# Side-chain replacements in a minibinder against a bacterial pyridoxamine 5'-phosphate oxidase domain protein

Our target is a bacterial pyridoxamine 5'-phosphate oxidase N-terminal domain-containing protein, and the sequence here may be just one domain of it. The site combines helices, short stretches of strand and neighboring loops, and facing it is a 64-residue minibinder. Every structure and outcome you will meet is a computed prediction, and none has been measured in an experiment.

Target sequence: MADTRMSVEERESFLADVHVGVLSVPRKEGAAPLTVPVWYDYSPGDEVWLITGQESLKGQLLEVGTPVALVAQTEDTPYKYVSVEGRVTKIEPTSNESDLKPMAIRYLGEQKGIAYAAGSNEVASIRVSIQPERWFTVDYAKT

Starting binder: VSSDDEDDDRKYHKKVAKKIVKFLRSDEALSDPEVRENALEAAKVGLLFIASVPFSVVEEELKQ

This is the structural model for those sequences.
Amino acid sequence: MADTRMSVEERESFLADVHVGVLSVPRKEGAAPLTVPVWYDYSPGDEVWLITGQESLKGQLLEVGTPVALVAQTEDTPYKYVSVEGRVTKIEPTSNESDLKPMAIRYLGEQKGIAYAAGSNEVASIRVSIQPERWFTVDYAKT
Amino acid sequence: VSSDDEDDDRKYHKKVAKKIVKFLRSDEALSDPEVRENALEAAKVGLLFIASVPFSVVEEELKQ
């Protein structure tokens, strides 16, 4: 049976590529977790980080110590995914230049990313850092 | 799911929309149609994946 698991280098490289991630955040007992698409950034060996509105439901649920899951996947063959269970380690106010603008440029390109950051400069946002703890991976190119 | 969660989201959506619209009505955006168009197009995507705010709330706020 083919082993479809990614190596450490492969999974870290996959997560570092640009994907729309899906974040799952626990809610009160008995409720389904809040599960929403997000932009995130990641460099191999480091924490995942994302930006969200301080007053959003997602932003209100996230605290230091909150366990979360993040999934990134391909949209075409060969199908792959990386699912990360992690834990919030830090929450801090965003900086437009170091956080919002680079994140928007990463996903939209320079011109539209700069425009998004300019239009959103006064929106209260938080930067959330997440330490990966467990990885689940599938790479169907390995079949 | 509580109604308080839903009420908080609506208030948050409106706050974000007002700030986007404030930029769209700024001298910078009004003086350069390309800046304004890029901001509108970027908001359609960035509001979804950063802010978790539907763009329709911006459209409604623009009608004010």

In each round we compare a variant with the parent sequence, meaning the best design so far.

## Round 1: E28→K

We begin with E28→K, in the binder's second helix, which is predicted to be neutral. Neither glutamate nor lysine makes a lasting contact with the target, which probably explains why reversing the charge matters so little. We keep E28.

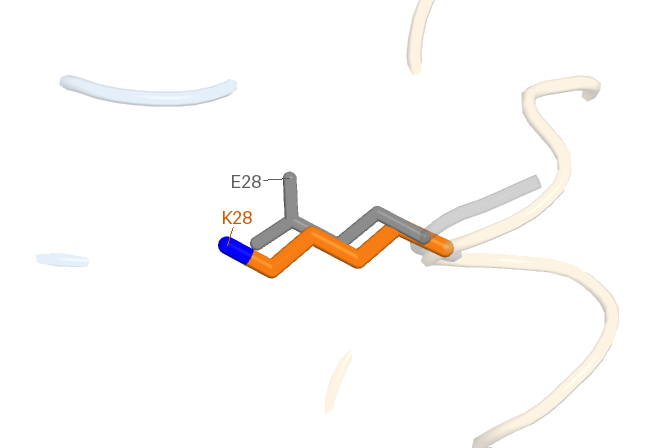
E28→K, with the old side chain gray and the new one orange; target residues, blue in close-ups, are too distant to appear here. Only one of the repeated predictions is pictured each time, with dashes for its possible hydrogen bonds; some don't hold up in repeat predictions, and the text doesn't count them.

## Round 2: Y12→H

Y12→H, in the first helix, ranks worse. The tyrosine lies against the target's G53, E55 and S56, whereas the histidine variant cannot be placed on the target with confidence. Perhaps the smaller, more polar ring covers that surface less well. Y12 stays.

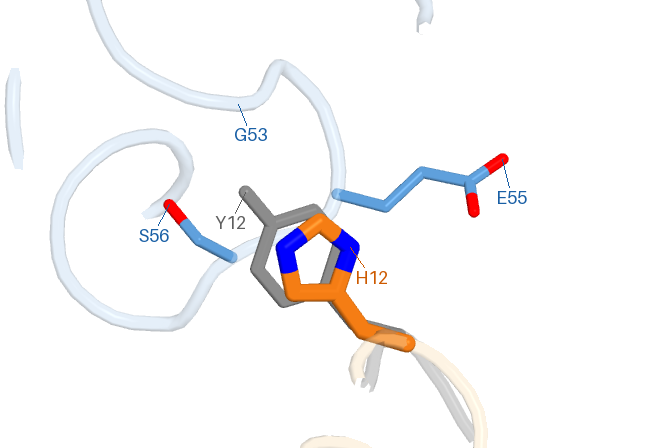
Y12→H beside target residues G53, E55 and S56.

## Round 3: A42→I

Moving to the third helix, A42→I is predicted to be deleterious. Alanine sits against K112 and Y116 on a target helix. With isoleucine we get no reliable picture of the complex, so we can only infer that a larger, branched side chain crowds the meeting of the helices. We retain alanine.

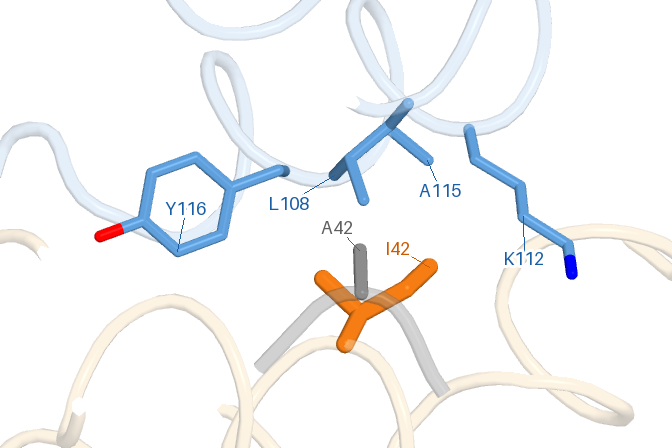
A42→I with the target's L108, K112, A115 and Y116.

## Round 4: K19→R

K19→R, in the first helix, ranks about level with the parent sequence. Lysine already rests on the target's loop residues E122 and V123. Arginine preserves those contacts and adds a salt bridge to E122 and a hydrogen bond to its backbone. Notice that extra modelled interactions need not improve the ranking. K19 remains.

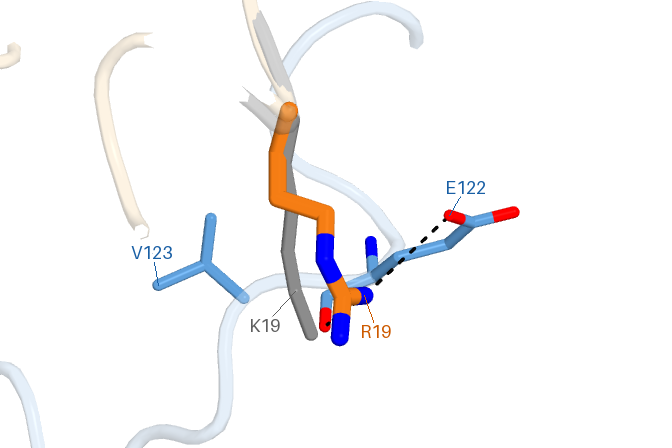
K19→R next to target residues E122 and V123.

## Round 5: I50→Y

The calculation disfavors I50→Y, in the third helix. Isoleucine nestles among the target's W39, I51, L100 and Y116, a largely hydrophobic pocket. With tyrosine, the binder's placement becomes uncertain. A long aromatic side chain tipped with a hydroxyl may fit that pocket poorly, and we leave it behind.

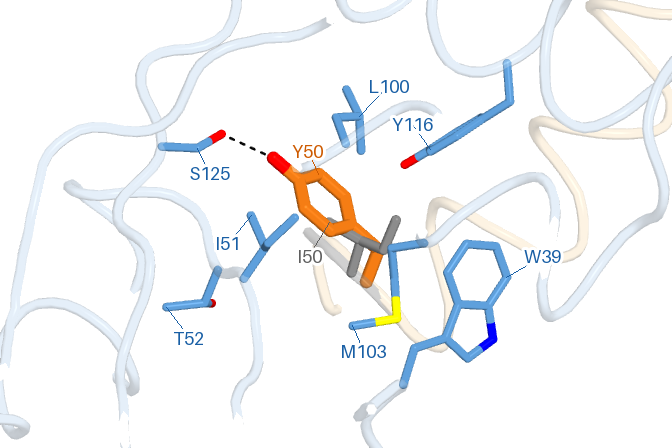
I50→Y among target residues including W39, I51, L100 and Y116.

## Round 6: K19→W/E41→W/I50→L

The combination K19→W/E41→W/I50→L, spanning the first and third helices, is inferior by the score. In the parent sequence, K19 meets the target's E122 and V123, E41 grazes its K112, and I50 occupies the pocket we just visited. The variant yields no dependable arrangement. Either bulky tryptophan could be responsible, as could leucine's different branching, and we cannot separate them. None is carried forward.

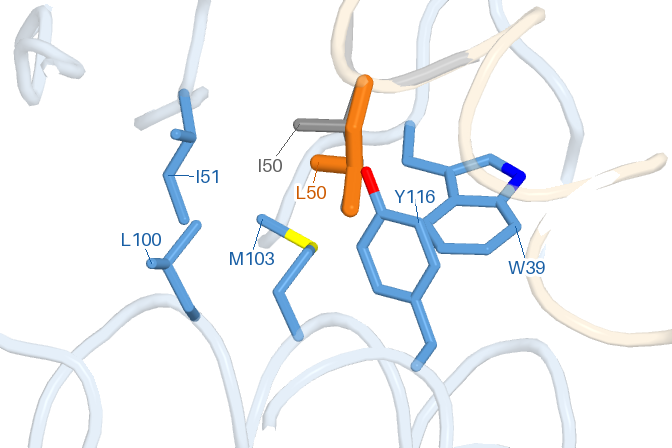
I50→L, one part of the combination, with the target's W39, I51, L100, M103 and Y116.

## Round 7: I50→P

With I50→P, predicted affinity is lower. Where isoleucine touches the target's W39, I51, L100 and Y116, we have no trustworthy contacts for proline. It has less reach and lacks the backbone amide hydrogen that a helix uses, so both packing and local shape may suffer. I50 stays.

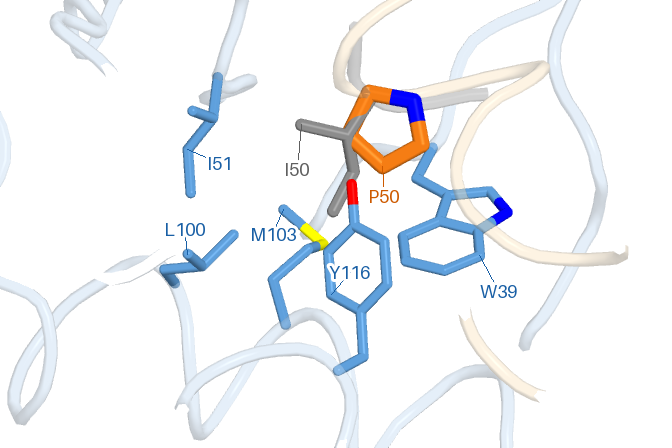
I50→P surrounded by target residues W39, I51, L100, M103 and Y116.

## Round 8: G46→M

G46→M, in the third helix, ranks below the parent sequence. The glycine backbone forms a hydrogen bond with the target's Y116, while the methionine variant has no well-defined position on the target. A backbone approaching this closely probably leaves little room for a long side chain. We continue with the starting sequence.

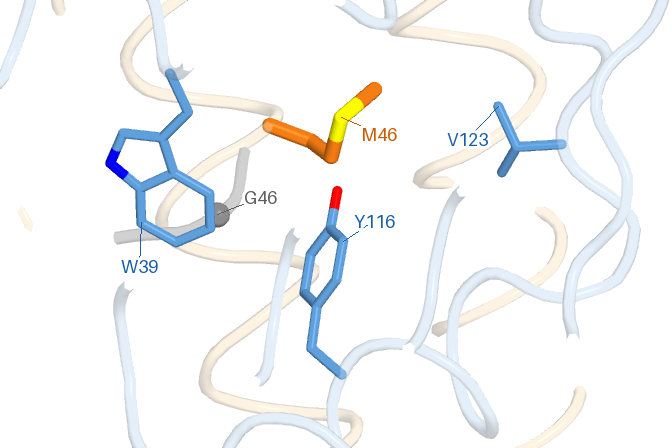
G46→M, laid onto the parent sequence's pose, with the target's W39, Y116 and V123.

## Round 9: D8→Y

D8→Y, in the first helix, is predicted to be beneficial. Aspartate only brushes the target's Q60, but tyrosine makes a hydrogen bond to the backbone of target E55. The likely advantage is reach, since the ring can carry its hydroxyl out to a loop that aspartate does not engage. Y8 enters the parent sequence.

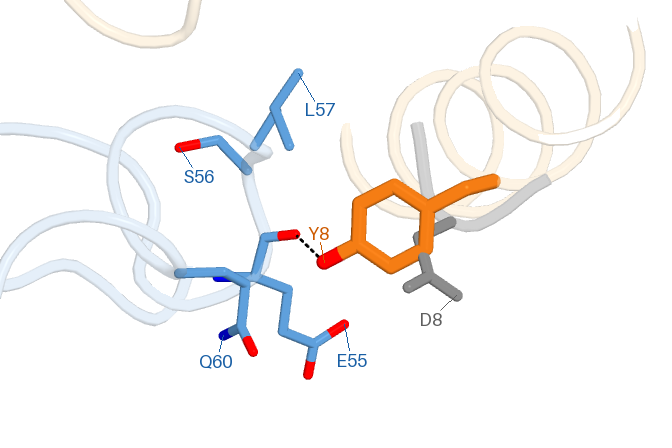
D8→Y near target residues E55, S56, L57 and Q60.

## Round 10: A39→F

A39→F, in the third helix, ranks far better. Alanine hardly reaches the target's A115, whereas phenylalanine spreads across A115, Y116 and G119. Elsewhere, binder A43 gains contact with target Y116, and binder V45 loses contact with target L108.

Why might a ring suit this spot? Alanine and glycine leave a shallow patch on the target helix, and a flat hydrophobic group can plausibly cover it and exclude water. We carry F39 forward with Y8.

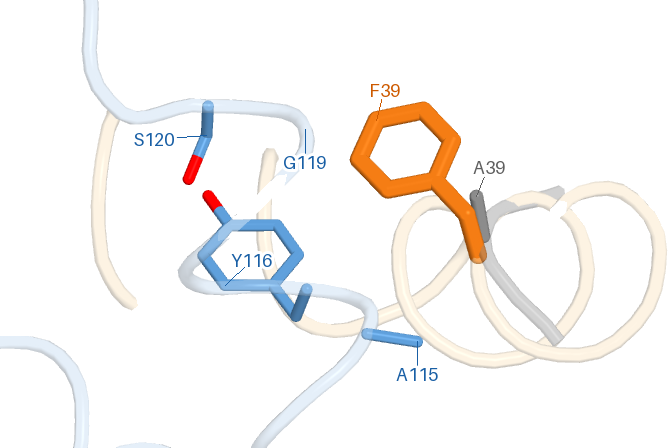
A39→F facing the target's A115, Y116, G119 and S120.

## Round 11: N38→D

One position earlier, N38→D is disfavored by the calculation. Asparagine rests against target K112, while aspartate only skims Q111, K112 and A115. Binder Y8 picks up target Q60, but binder K19 and I20 lose their packing against E122 and S120, respectively.

You might expect a negative charge to pair with that target lysine, yet no salt bridge appears. The looser packing may account for the result. N38 is retained.

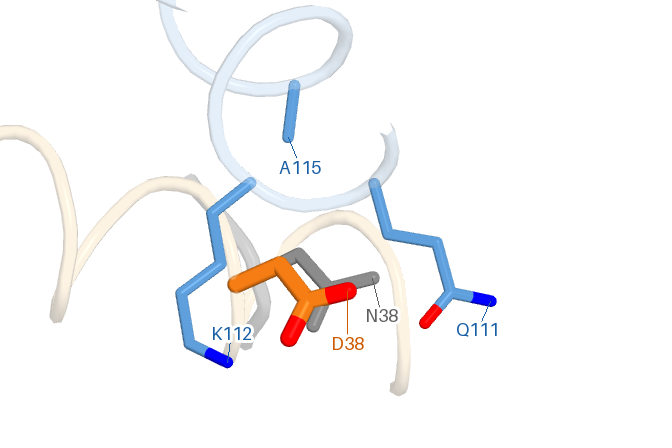
N38→D alongside target residues Q111, K112 and A115.

## Round 12: I20→S

For I20→S, in the first helix, predicted affinity is much lower. Isoleucine leans on target S120, and serine holds no persistent contact, although binder V45 regains target L108. That is a large penalty for a modest visible loss. Isoleucine might also support the binder's own fold, but these contacts cannot tell us. We keep I20.

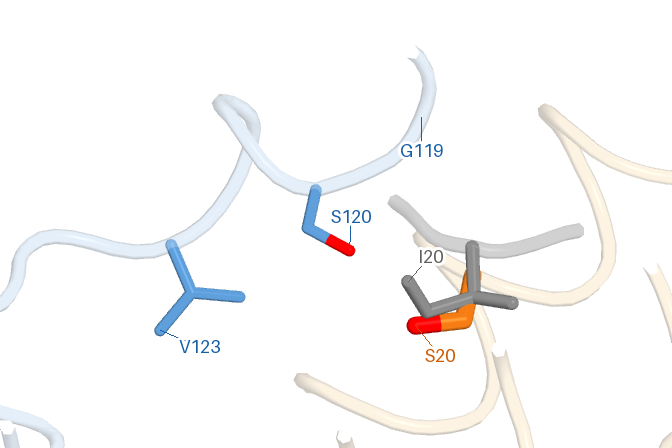
I20→S with the target's G119, S120 and V123.

## Round 13: V35→L

V35→L, in the third helix, is superior by the score. Valine makes only glancing contact with target A115, and leucine settles against it. The extra carbon seems to close a small gap, and leucine's greater preference for helices may also help. The parent sequence now carries Y8, L35 and F39.

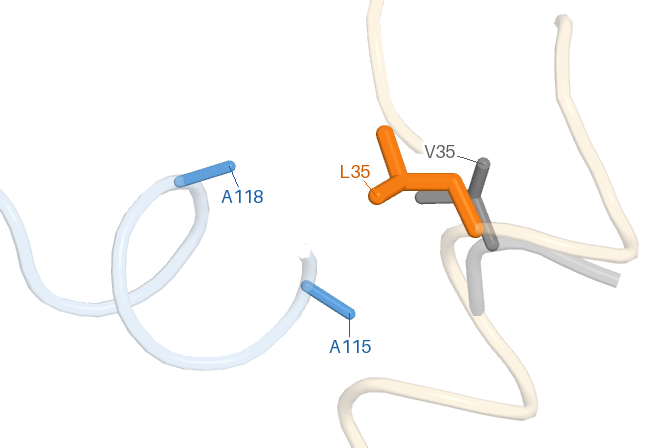
V35→L beside target residues A115 and A118.

## Round 14: I50→P

I50→P, tried on this updated parent sequence, is predicted to be strongly deleterious. This time we can inspect the contacts. Proline still touches the target's W39 and I51, and its backbone makes hydrogen bonds to T52 and K58, but it gives up L100 and Y116. Binder Y12 also loses target G53. Apparently the new polar contacts cannot make up for a partly emptied hydrophobic pocket, and isoleucine stays.

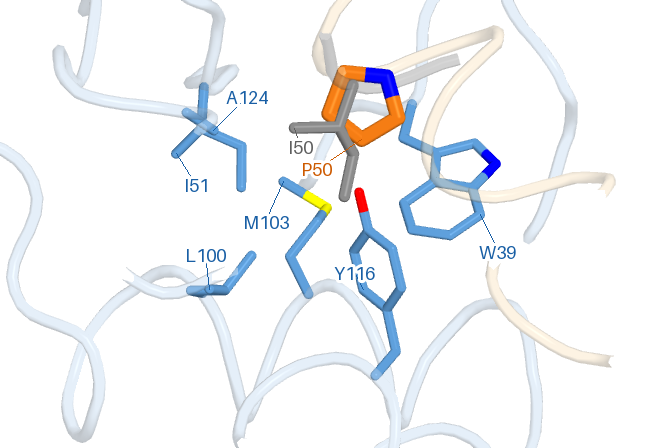
I50→P amid target residues including W39, I51, L100 and Y116.

## Round 15: A42→Y

A42→Y ranks far worse. Alanine touches the target's K112 and Y116; tyrosine lies against L108 and K112 instead, with a hydrogen bond to K112. The backbones of binder L47 and I50 gain hydrogen bonds to target Y116 and T52, respectively.

Meanwhile, along the binder's first helix, Y12, K15 and K19 lose their respective packing against the target's G53, E55 and V123. This suggests that the large ring shifts how the whole binder sits, in keeping with the crowding we suspected for isoleucine. The replacement is dropped.

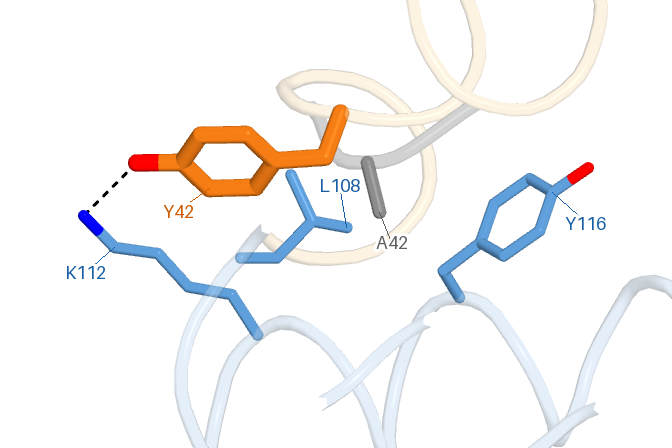
A42→Y with target residues L108, K112 and Y116.

## Round 16: D9→V/A42→S/F49→I

The calculation favors D9→V/A42→S/F49→I. In the first helix, aspartate at position 9 scarcely meets target L57, while valine gives that leucine a hydrophobic partner. In the third, serine at 42 stays small and preserves alanine's contacts with target K112 and Y116. Isoleucine at 49 keeps the target's P37 and W39 and trades V20 for V38.

Binder I50 also adjusts, gaining backbone hydrogen bonds to target T52 and the backbone of G53 while losing L100. Binder Y12 loses target G53, and binder L47 loses target Y116. We cannot credit any one replacement, and all three go forward together.

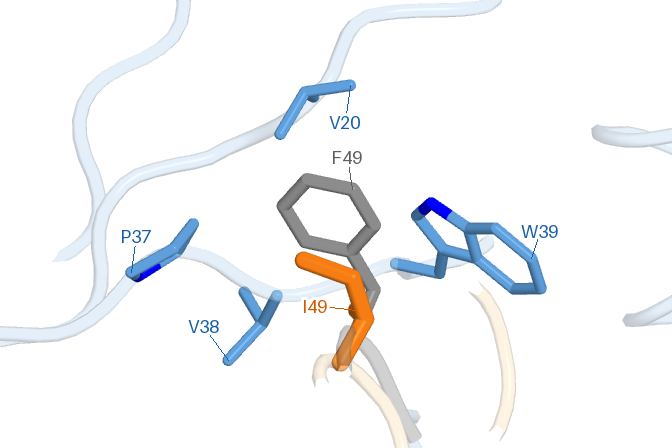
F49→I, one part of the combination, with the target's V20, P37, V38 and W39.

## The resulting design

That gives us the best design of the series, D8→Y/D9→V/V35→L/A39→F/A42→S/F49→I. It ranks far better than the start, and its interface is predicted with confidence.

Final binder: VSSDDEDYVRKYHKKVAKKIVKFLRSDEALSDPELRENFLESAKVGLLIIASVPFSVVEEELKQ

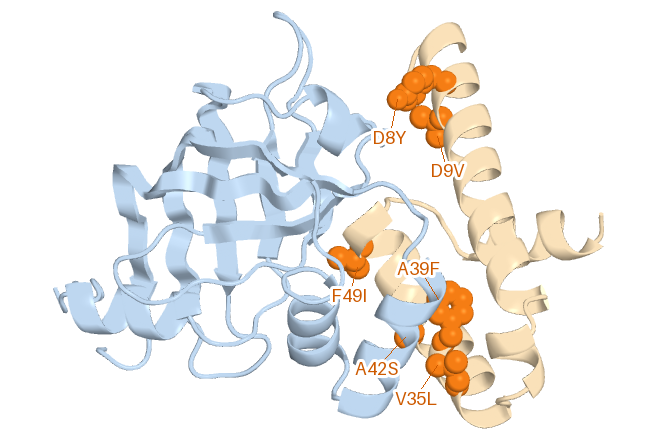
The whole final complex, with the target pale blue, the binder pale orange and the side chains that differ from the start as orange spheres.

## What this target wants from a binder

The predictions favor an interface carried by the binder's first and third helices. On the third, they favor hydrophobic side chains long enough to reach the target helix around A115: leucine at 35 and, above all, phenylalanine at 39. Farther along, binder V45, I49 and I50 gather around target W39. Isoleucine is preferred at 50 over tyrosine or proline, though leucine is never tested alone.

On the first helix, the predictions favor tyrosines at 8 and 12 beside the target's E55 loop, and isoleucine over serine at 20. Binder K15 pairs with target E55, and either lysine or arginine serves at 19, opposite target E122. The binder's V9, S42 and I49 are supported only as a set.

As for what to avoid, the calculation disfavors bulk at binder positions 42 and 46, where small residues lie close to target Y116, and it disfavors aspartate at 38. Across the series, the predictions tend to reward filling gaps while leaving tight spots small, and added hydrogen bonds are no guarantee of a better ranking, especially when packing is lost in exchange.